Biochemist: The target is a STAS domain-containing protein from Mycobacteriaceae, with this sequence: MTEMLTNGAQTRPGSAALEFATEWRDIDLAVITVIGDVDAANTHRLLDYTLSKVLLCRRMILDLSHVGFFASDGYWMLKTLESRCAMADIEFNLIPGAHVGRVLQICRRADQHVL

The starting nanobody, numbered sequentially like the target, is: QVQLQESGGGLVQAGGSLRLSCAASGRVSDIILAGWYRQAPGKEREFVATIFIEEDPTYADSVKGRFTISRDNAKNTVYLQMNSLKPEDTAVYYCAAVRRLKSPYGGTYGRTERYWGQGTQVTVSS

Backbone model:
């Protein structure tokens, strides 16, 4: 119940609430687990949460294997995160799981055809 | 080779404002990312705000709308304007920065150093 609503005066979740957890391994590895649905309305929360760790880590593992729904807006969020990690010299690794992995593969193909 | 010095902390009543400063000295021309974290007694260090060069800031949900991070590149200083302060904001506030290293052999990618200040106390009384 603690992480349901982030903004808006009258919001109703159309999806499972987006939740995050961070496990620190070693001094500089952040393992971030995401639970719930990622959609256009909340991708900014996921990006903000991951960026909150960039001053604290040298390695980041983002585990999306427990994510249910994953909208194409999540693809662009991940590309932004990868770019920010590269700027900050952070080794970024993604665990998409089977579902998110299929969505990302579709988005990558569409991205390649928009040239 | 970068030293960070926080200032501007102190005691303030709830609803009040403070502006924290983080002055960088040394090899400051290559700072690409800065931010603020805080730690209250008995709690883990908590994210407050970050700002990448030429990008919009990122804030913790608990401070959005009340705190503003900004940079003054001419002064090599990062600010945290804290408005509508609450007792829950009481903590030691730490500045951090990331500097991109220049290689003596060429290349400017792949290597960075991270720096932390010593912290400044903010106490918000109810």
């Amino acid at each position: 119940m603690t992480e349901m609503l982030t903004n808006g005066a009258q919001t109703r979740p159309g999806s499972a609430a987006l939740e995050f957890a961070t496990e620190w391994r070693d001094i500089d590895l952040a393992v971030i687990t995401v639970i719930g649905d990622v959609d256009a309305a909340n991708t900014h929360r996921l990006l903000d949460y991951t960026l909150s760790k960039v001053l604290l880590c040298r390695r980041m593992i983002l585990d999306l294997s427990h994510v249910g729904f994953f909208a194409s807006d999540g693809y662009w969020m991940l590309k932004t995160l990868e770019s920010r990690c590269a700027m900050a010299d952070i080794e970024f690794n993604l665990i998409p799981g089977a579902h998110v992995g299929r969505v990302l593969q579709i988005c990558r193909r569409a991205d390649q055809h928009v040239l | 080779q970068v030293q960070l010095q926080e200032s501007g902390g102190g005691l303030v009543q709830a609803g009040g404002s403070l502006r924290l400063s983080c002055a960088a000295s040394g090899r400051v021309s290559d700072i690409i990312l800065a931010g603020w974290y805080r730690q209250a007694p008995g709690k883990e260090r908590e994210f407050v705000a970050t700002i990448f060069i030429e990008e919009d800031p990122t804030y913790a949900d608990s401070v959005k709308g009340r705190f503003t991070i900004s940079r003054d590149n001419a002064k090599n200083t990062v600010y945290l304007q804290m408005n509508s302060l609450k007792p829950e904001d009481t903590a030691v506030y730490y500045c951090a920065a990331v500097r991109r290293l220049k290689s003596p052999y060429g290349g400017t990618y792949g290597r960075t150093e991270r720096y932390w200040g010593q912290g400044t106390q903010v106490t918000v009384s109810s």

Structural biologist: All the structures and binding effects here are computed, and only experiments could confirm them.

Biochemist: Round 1 puts D30->S/E55->G into the binder. What do those residues touch?

Structural biologist: D30 has no stable contact, while E55 in CDR2 forms a salt bridge with target R84. The variant ranks higher and becomes the reference, the design that later mutations build on. G55 only grazes R84, binder F52 gains target L51, and binder T112 loses backbone hydrogen bonds with target A88 and D89. The salt bridge seems dispensable, though either mutation could explain the gain.

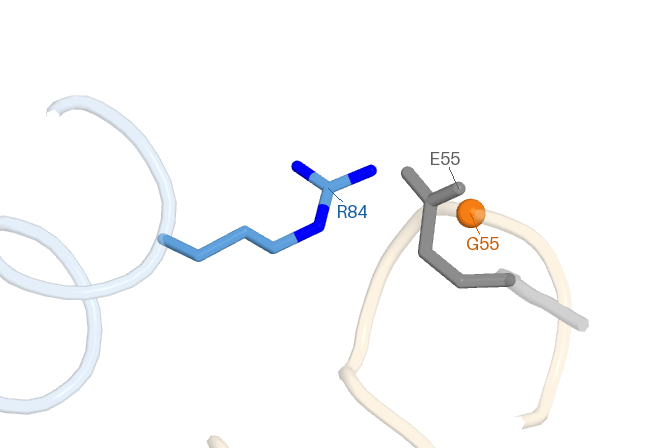
E55->G beside target R84, with the old side chain gray, the new residue orange and the target's residues blue. Dashes in these pictures mark polar contacts in a single prediction; the discussion ignores those that don't recur across predictions.

Biochemist: What about L33->R/T112->R in round 2?

Structural biologist: L33 in CDR1 lies against target V54 and L55, and T112 in CDR3 hydrogen-bonds to target D89. Predicted affinity falls sharply, and no reliable binding arrangement emerges. Burying a charge against valine and leucine is a plausible cause, but the two arginines cannot be judged separately.

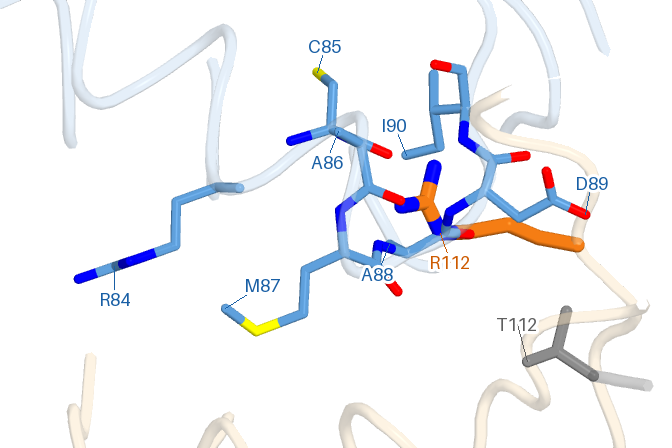
T112->R overlaid on the reference pose, with target residues R84 through I90.

Biochemist: Round 3 is T112->I/R114->I. What does R114 do?

Structural biologist: It hydrogen-bonds to the backbone of target C57 and A88 and rests against target R58 despite their like charges. T112 bonds to target D89. The pair is predicted to be very harmful, leaving the binder's placement uncertain. Isoleucine side chains cannot form hydrogen bonds, so CDR3 probably loses its hold on these polar groups.

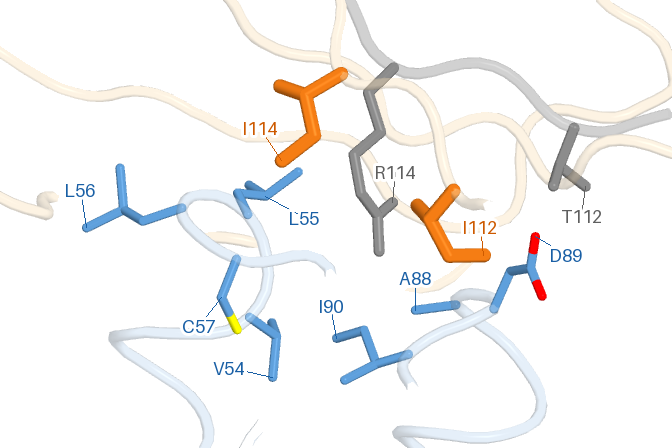
T112->I/R114->I overlaid on the reference pose, near target C57, A88 and D89.

Biochemist: And round 4, I32->Q/F52->L?

Structural biologist: I32 touches target M87, and the F52 ring in CDR2 covers target L51, V54, R84 and M87. This variant ranks far lower, with no trustworthy model of the complex. Glutamine is polar and leucine lacks the broad ring, so both may weaken the nonpolar contact with these helices.

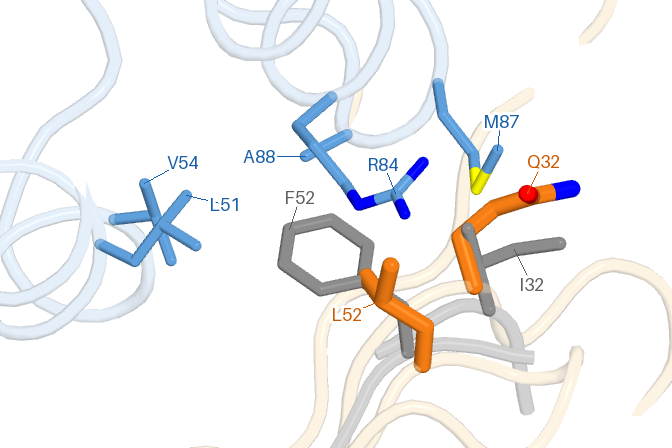
I32->Q/F52->L overlaid on the reference pose, with target L51, V54, R84 and M87.

Biochemist: Round 5 pairs I32->V/T112->Q. How does it fare?

Structural biologist: The old residues contact target M87 and D89, respectively. Predicted affinity falls. V32 meets target M87 and A88, and Q112 makes hydrogen bonds with target C57, R58 and D89, but binder R114 loses its bond to the A88 backbone. The longer glutamine may gain its contacts at its neighbor's expense, although the valine could also contribute.

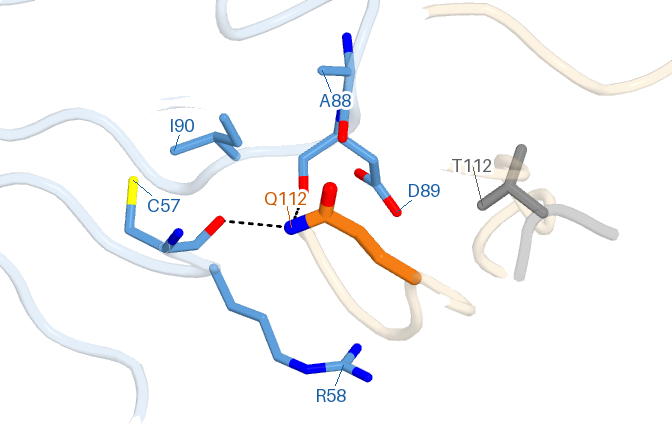
T112->Q near target C57, R58 and D89, with the old binder overlaid on the new pose.

Biochemist: Where do the round 6 mutations, A34->P/A96->S, sit?

Structural biologist: Both face target L55, which A34 in CDR1 just brushes and A96 in CDR3 presses against. The combination is predicted to be severely harmful, and the binder cannot be placed with confidence. Proline may distort the binder's backbone, while serine would put a hydroxyl beside a hydrophobic side chain.

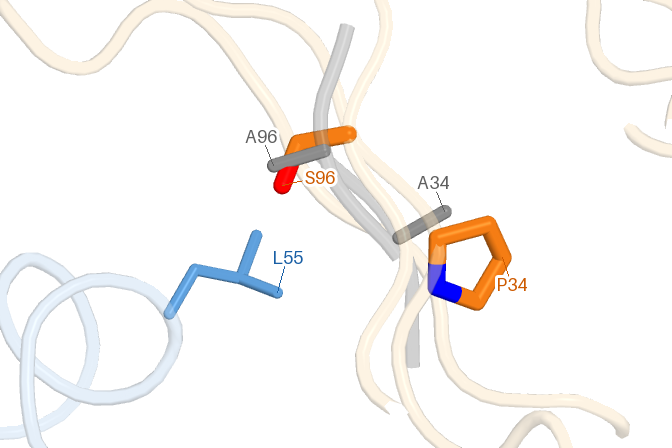
A34->P/A96->S overlaid on the reference pose beside target L55.

Biochemist: Round 7 brings R99->I/K102->R. What happens?

Structural biologist: Neither CDR3 residue consistently touches the target. Predicted affinity rises, and both mutations join the reference. The new side chains also make no lasting contact, though binder L33 now reaches target A88. A change in loop shape or charge is possible, but the contacts do not settle the cause.

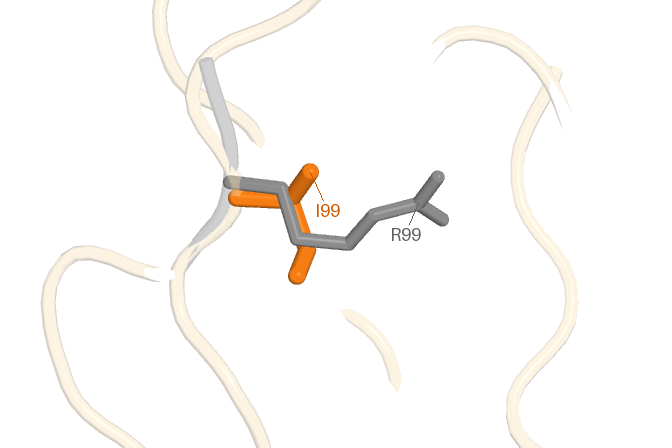
R99->I, with no target residue near enough to draw.

Biochemist: What does A96->R/R114->Y do in round 8?

Structural biologist: A96 sits against target L55, and R114 bonds to the backbone of target C57 and A88. The variant ranks far lower. Yet R96 touches L55 and bonds to its backbone, and Y114 keeps bonds to C57 and A88. Binder L33 loses A88, but that hardly explains so large a drop. I suspect a cost for fitting a long, charged residue into an alanine's space.

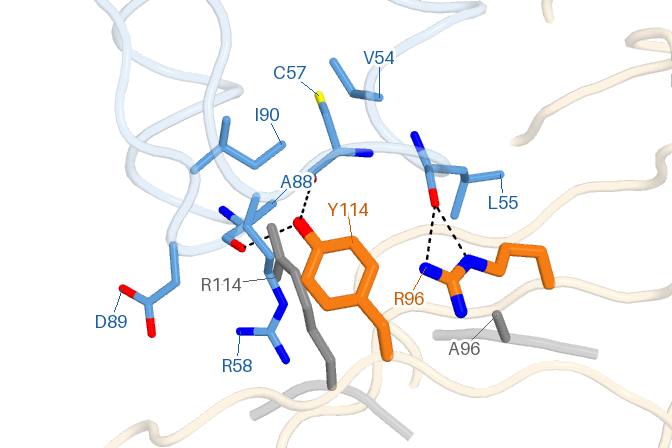
A96->R/R114->Y with target L55, C57, R58 and A88.

Biochemist: Round 9 is E54->I/T58->R, both in CDR2. What changes?

Structural biologist: E54 skims target R84 and M87, and T58 leans on target D48. The pair is predicted to be harmless, ranking about level, so the reference stays. I54 contacts M87, while the binder's new R58 forms a salt bridge with D48 and touches target L47 and L51. These gains may be offset as binder L33 loses target A88 and binder F52 loses target V54.

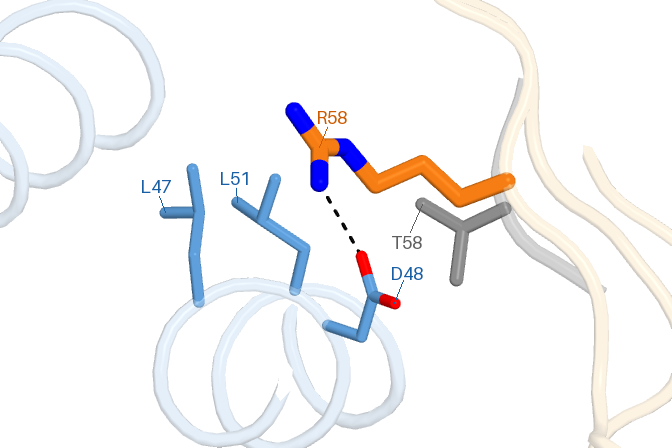
T58->R with target L47, D48 and L51.

Biochemist: How about round 10, T50->W/T112->N?

Structural biologist: T50 in CDR2 scarcely reaches target L51 and L55, and T112 bonds to target D89. Predicted affinity falls steeply. W50 lies against target L51 and S52, while N112 loses the D89 bond and only brushes target M87. Binder L33, F52 and R114 each lose some packing, suggesting that the bulky tryptophan props the surfaces apart, though asparagine may share the blame.

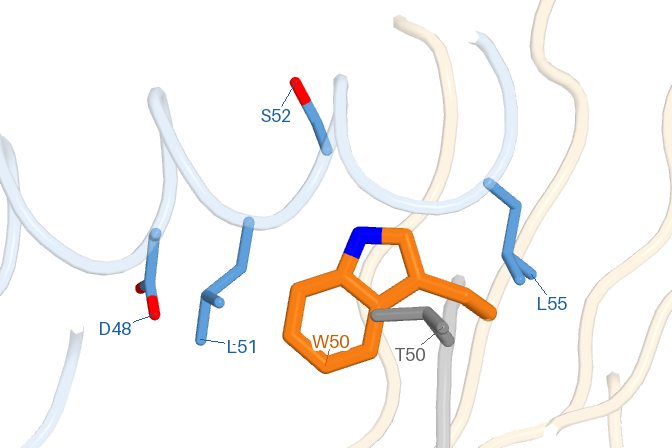
T50->W with target D48, L51, S52 and L55.

Biochemist: Round 11 tries F52->S/V98->Y. How does that compare?

Structural biologist: F52 covers target L51, V54 and R84, whereas V98 in CDR3 grazes target L55 and A88. The variant ranks lower. S52 keeps only R84. Y98 reaches target L55, R58, A88 and I90 and bonds to the C57 backbone, but binder R114 loses that bond and binder A96 loses L55. The new ring apparently displaces existing contacts without making up for the missing one.

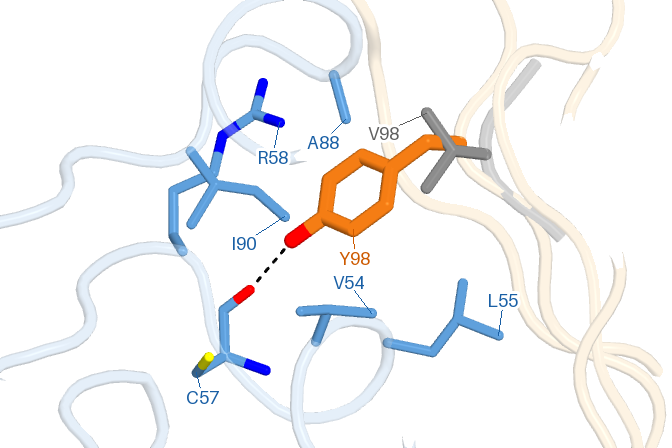
V98->Y among target L55, C57, R58, A88 and I90.

Biochemist: And L33->I/F52->Y in round 12?

Structural biologist: L33 touches target V54, L55 and A88, and F52 touches target L51, V54 and R84. The pair is predicted to be harmful. I33 loses A88. Y52 bonds to the R84 backbone and contacts target M87, but leaves L51 and V54. Satisfying the added hydroxyl may draw the ring away from its hydrophobic partners.

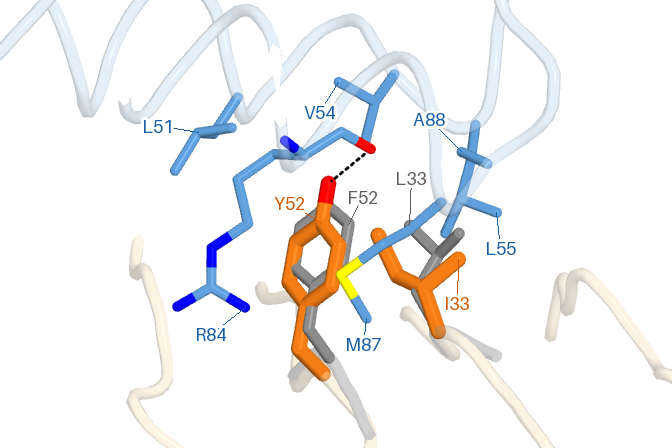
L33->I/F52->Y with target L51, V54, L55, R84, M87 and A88.

Biochemist: Round 13 is F52->K/D56->E. What is predicted?

Structural biologist: F52 spans target L51, V54 and R84, and D56 in CDR2 is at the fringe of R84. The variant ranks far lower and yields no dependable complex. Lysine would replace the ring with a positive charge near an arginine and nonpolar side chains, which seems likelier to matter than lengthening the acid.

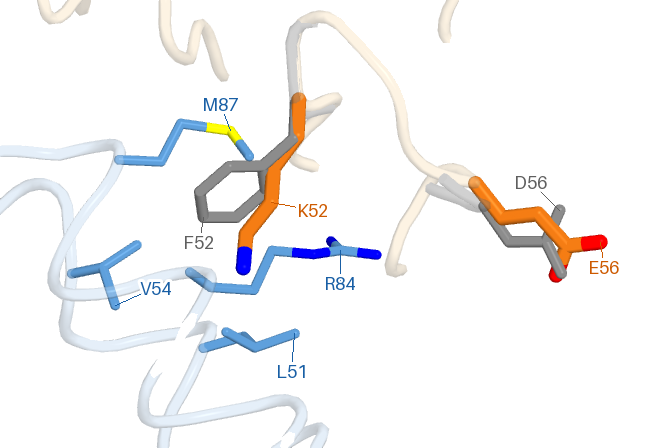
F52->K/D56->E overlaid on the reference pose, with target L51, V54, R84 and M87.

Biochemist: What comes of I32->R/A96->M in round 14?

Structural biologist: I32 rests on target M87, and A96 on target L55. Predicted affinity falls. R32 hardly meets M87, M96 contacts both L55 and target L56, and binder L33 loses target A88. Weaker packing on M87 or crowding at binder position 96 could outweigh methionine's extra reach.

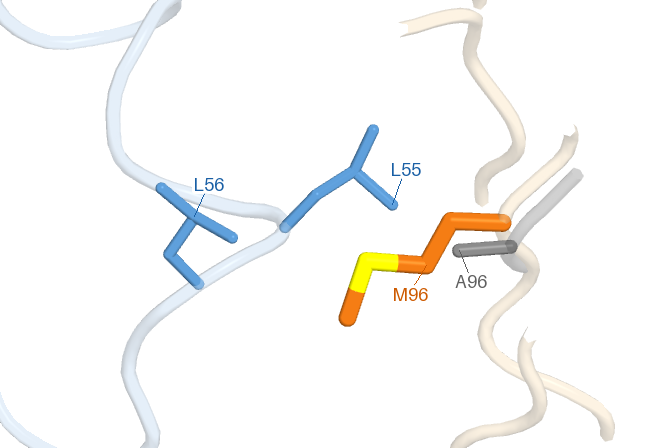
A96->M beside target L55 and L56.

Biochemist: Round 15 makes L33->V/Y109->P. How does it rank?

Structural biologist: L33 contacts target V54, L55 and A88, while Y109 in CDR3 has no persistent target partner. The pair is predicted to be helpful and is carried into the reference. V33 keeps only L55, and binder V98 now settles against A88. A smaller residue may let CDR3 approach, or proline may stiffen the loop, but neither is tested alone.

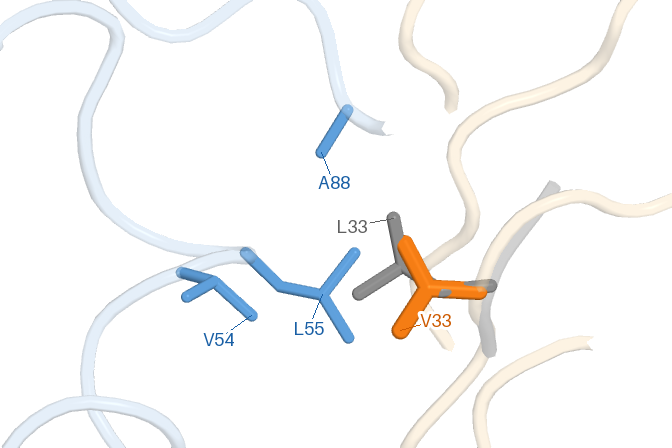
L33->V with target V54, L55 and A88.

Biochemist: What about round 16, V33->Y/T58->N?

Structural biologist: V33 touches target L55, and T58 both rests against target D48 and hydrogen-bonds to it. Predicted affinity falls a long way. Y33 contacts target V54 and L55 and bonds to the L51 backbone, while binder F52 loses V54. N58 retains only the hydrogen bond. Tyrosine may be too large here, intruding on the surface that F52 uses.

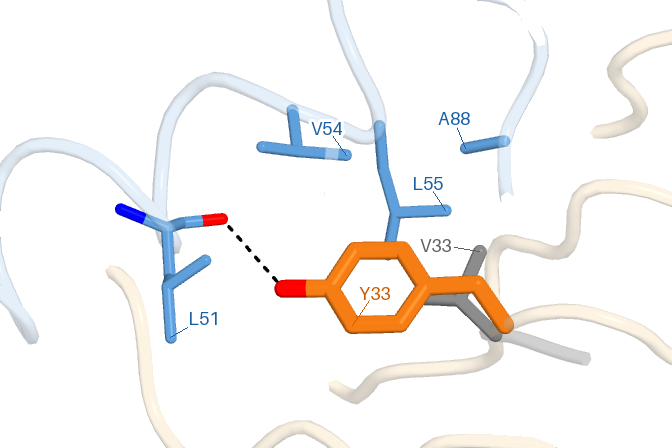
V33->Y with target L51, V54, L55 and A88.

Biochemist: Round 17 combines I32->V/T58->F. What follows?

Structural biologist: I32 meets target M87, and T58 bonds to target D48. The variant ranks lower. V32 still touches M87, whereas F58 gives up D48 for target L51 and S52. Losing the polar contact may hurt, but I32->V also appears in the lower-ranked round 5 variant, so it remains a suspect.

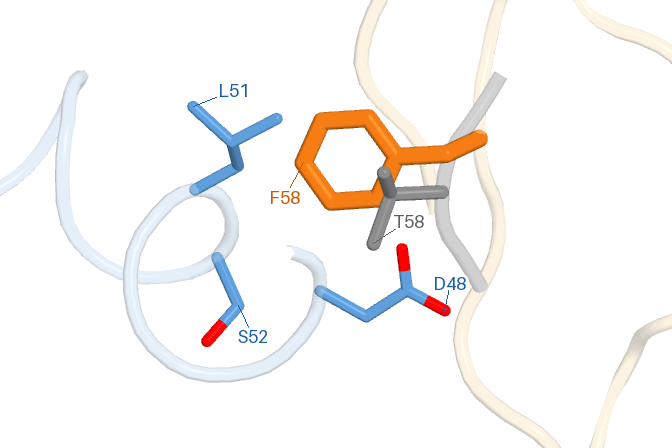
T58->F with target D48, L51 and S52.

Biochemist: Which design ranks highest overall?

Structural biologist: The round 15 reference, carrying D30->S/L33->V/E55->G/R99->I/K102->R/Y109->P. It ranks far above the start and has a confidently predicted interface. Its sequence is: QVQLQESGGGLVQAGGSLRLSCAASGRVSSIIVAGWYRQAPGKEREFVATIFIEGDPTYADSVKGRFTISRDNAKNTVYLQMNSLKPEDTAVYYCAAVIRLRSPYGGTPGRTERYWGQGTQVTVSS

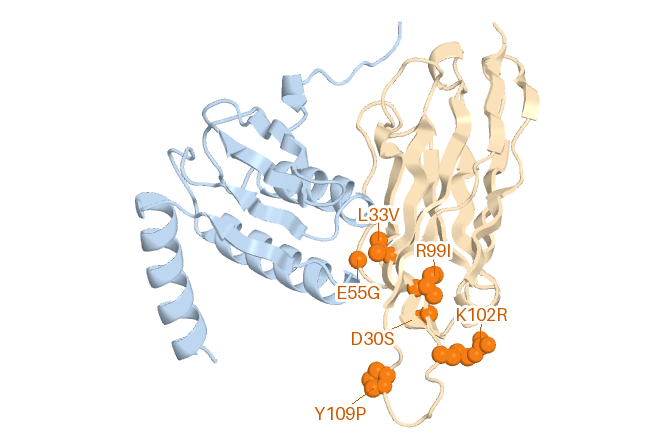
The whole final complex, with the target pale blue, the binder pale orange and side chains that differ from the start as orange spheres.

Biochemist: So what does this target want from a binder?

Structural biologist: The predictions favor a close hydrophobic fit around target L55 and L56. Binder V33 and A96 meet L55 with compact side chains, framework Y37 touches both leucines, and framework W116 covers L56. Binder Y37 and F47 also engage target S52, although these framework residues are never varied. Phenylalanine is favored at binder position 52, bridging target L51, V54 and R84, as is isoleucine at 32, against target M87.

Around that core, they favor binder R114 bonding to the backbone of target V54, C57 and A88, and a partner for target D48 at binder position 58, either threonine or arginine. A salt bridge to target R84 appears unnecessary.

They argue against bulky or charged residues at binder positions 33 and 96, tryptophan at 50, and replacing I32, F52, T112 or R114. Because the mutations come in pairs, each preference is an inference. Added contacts often accompany lower predicted affinity here, so judge a new side chain also by what its neighbors lose.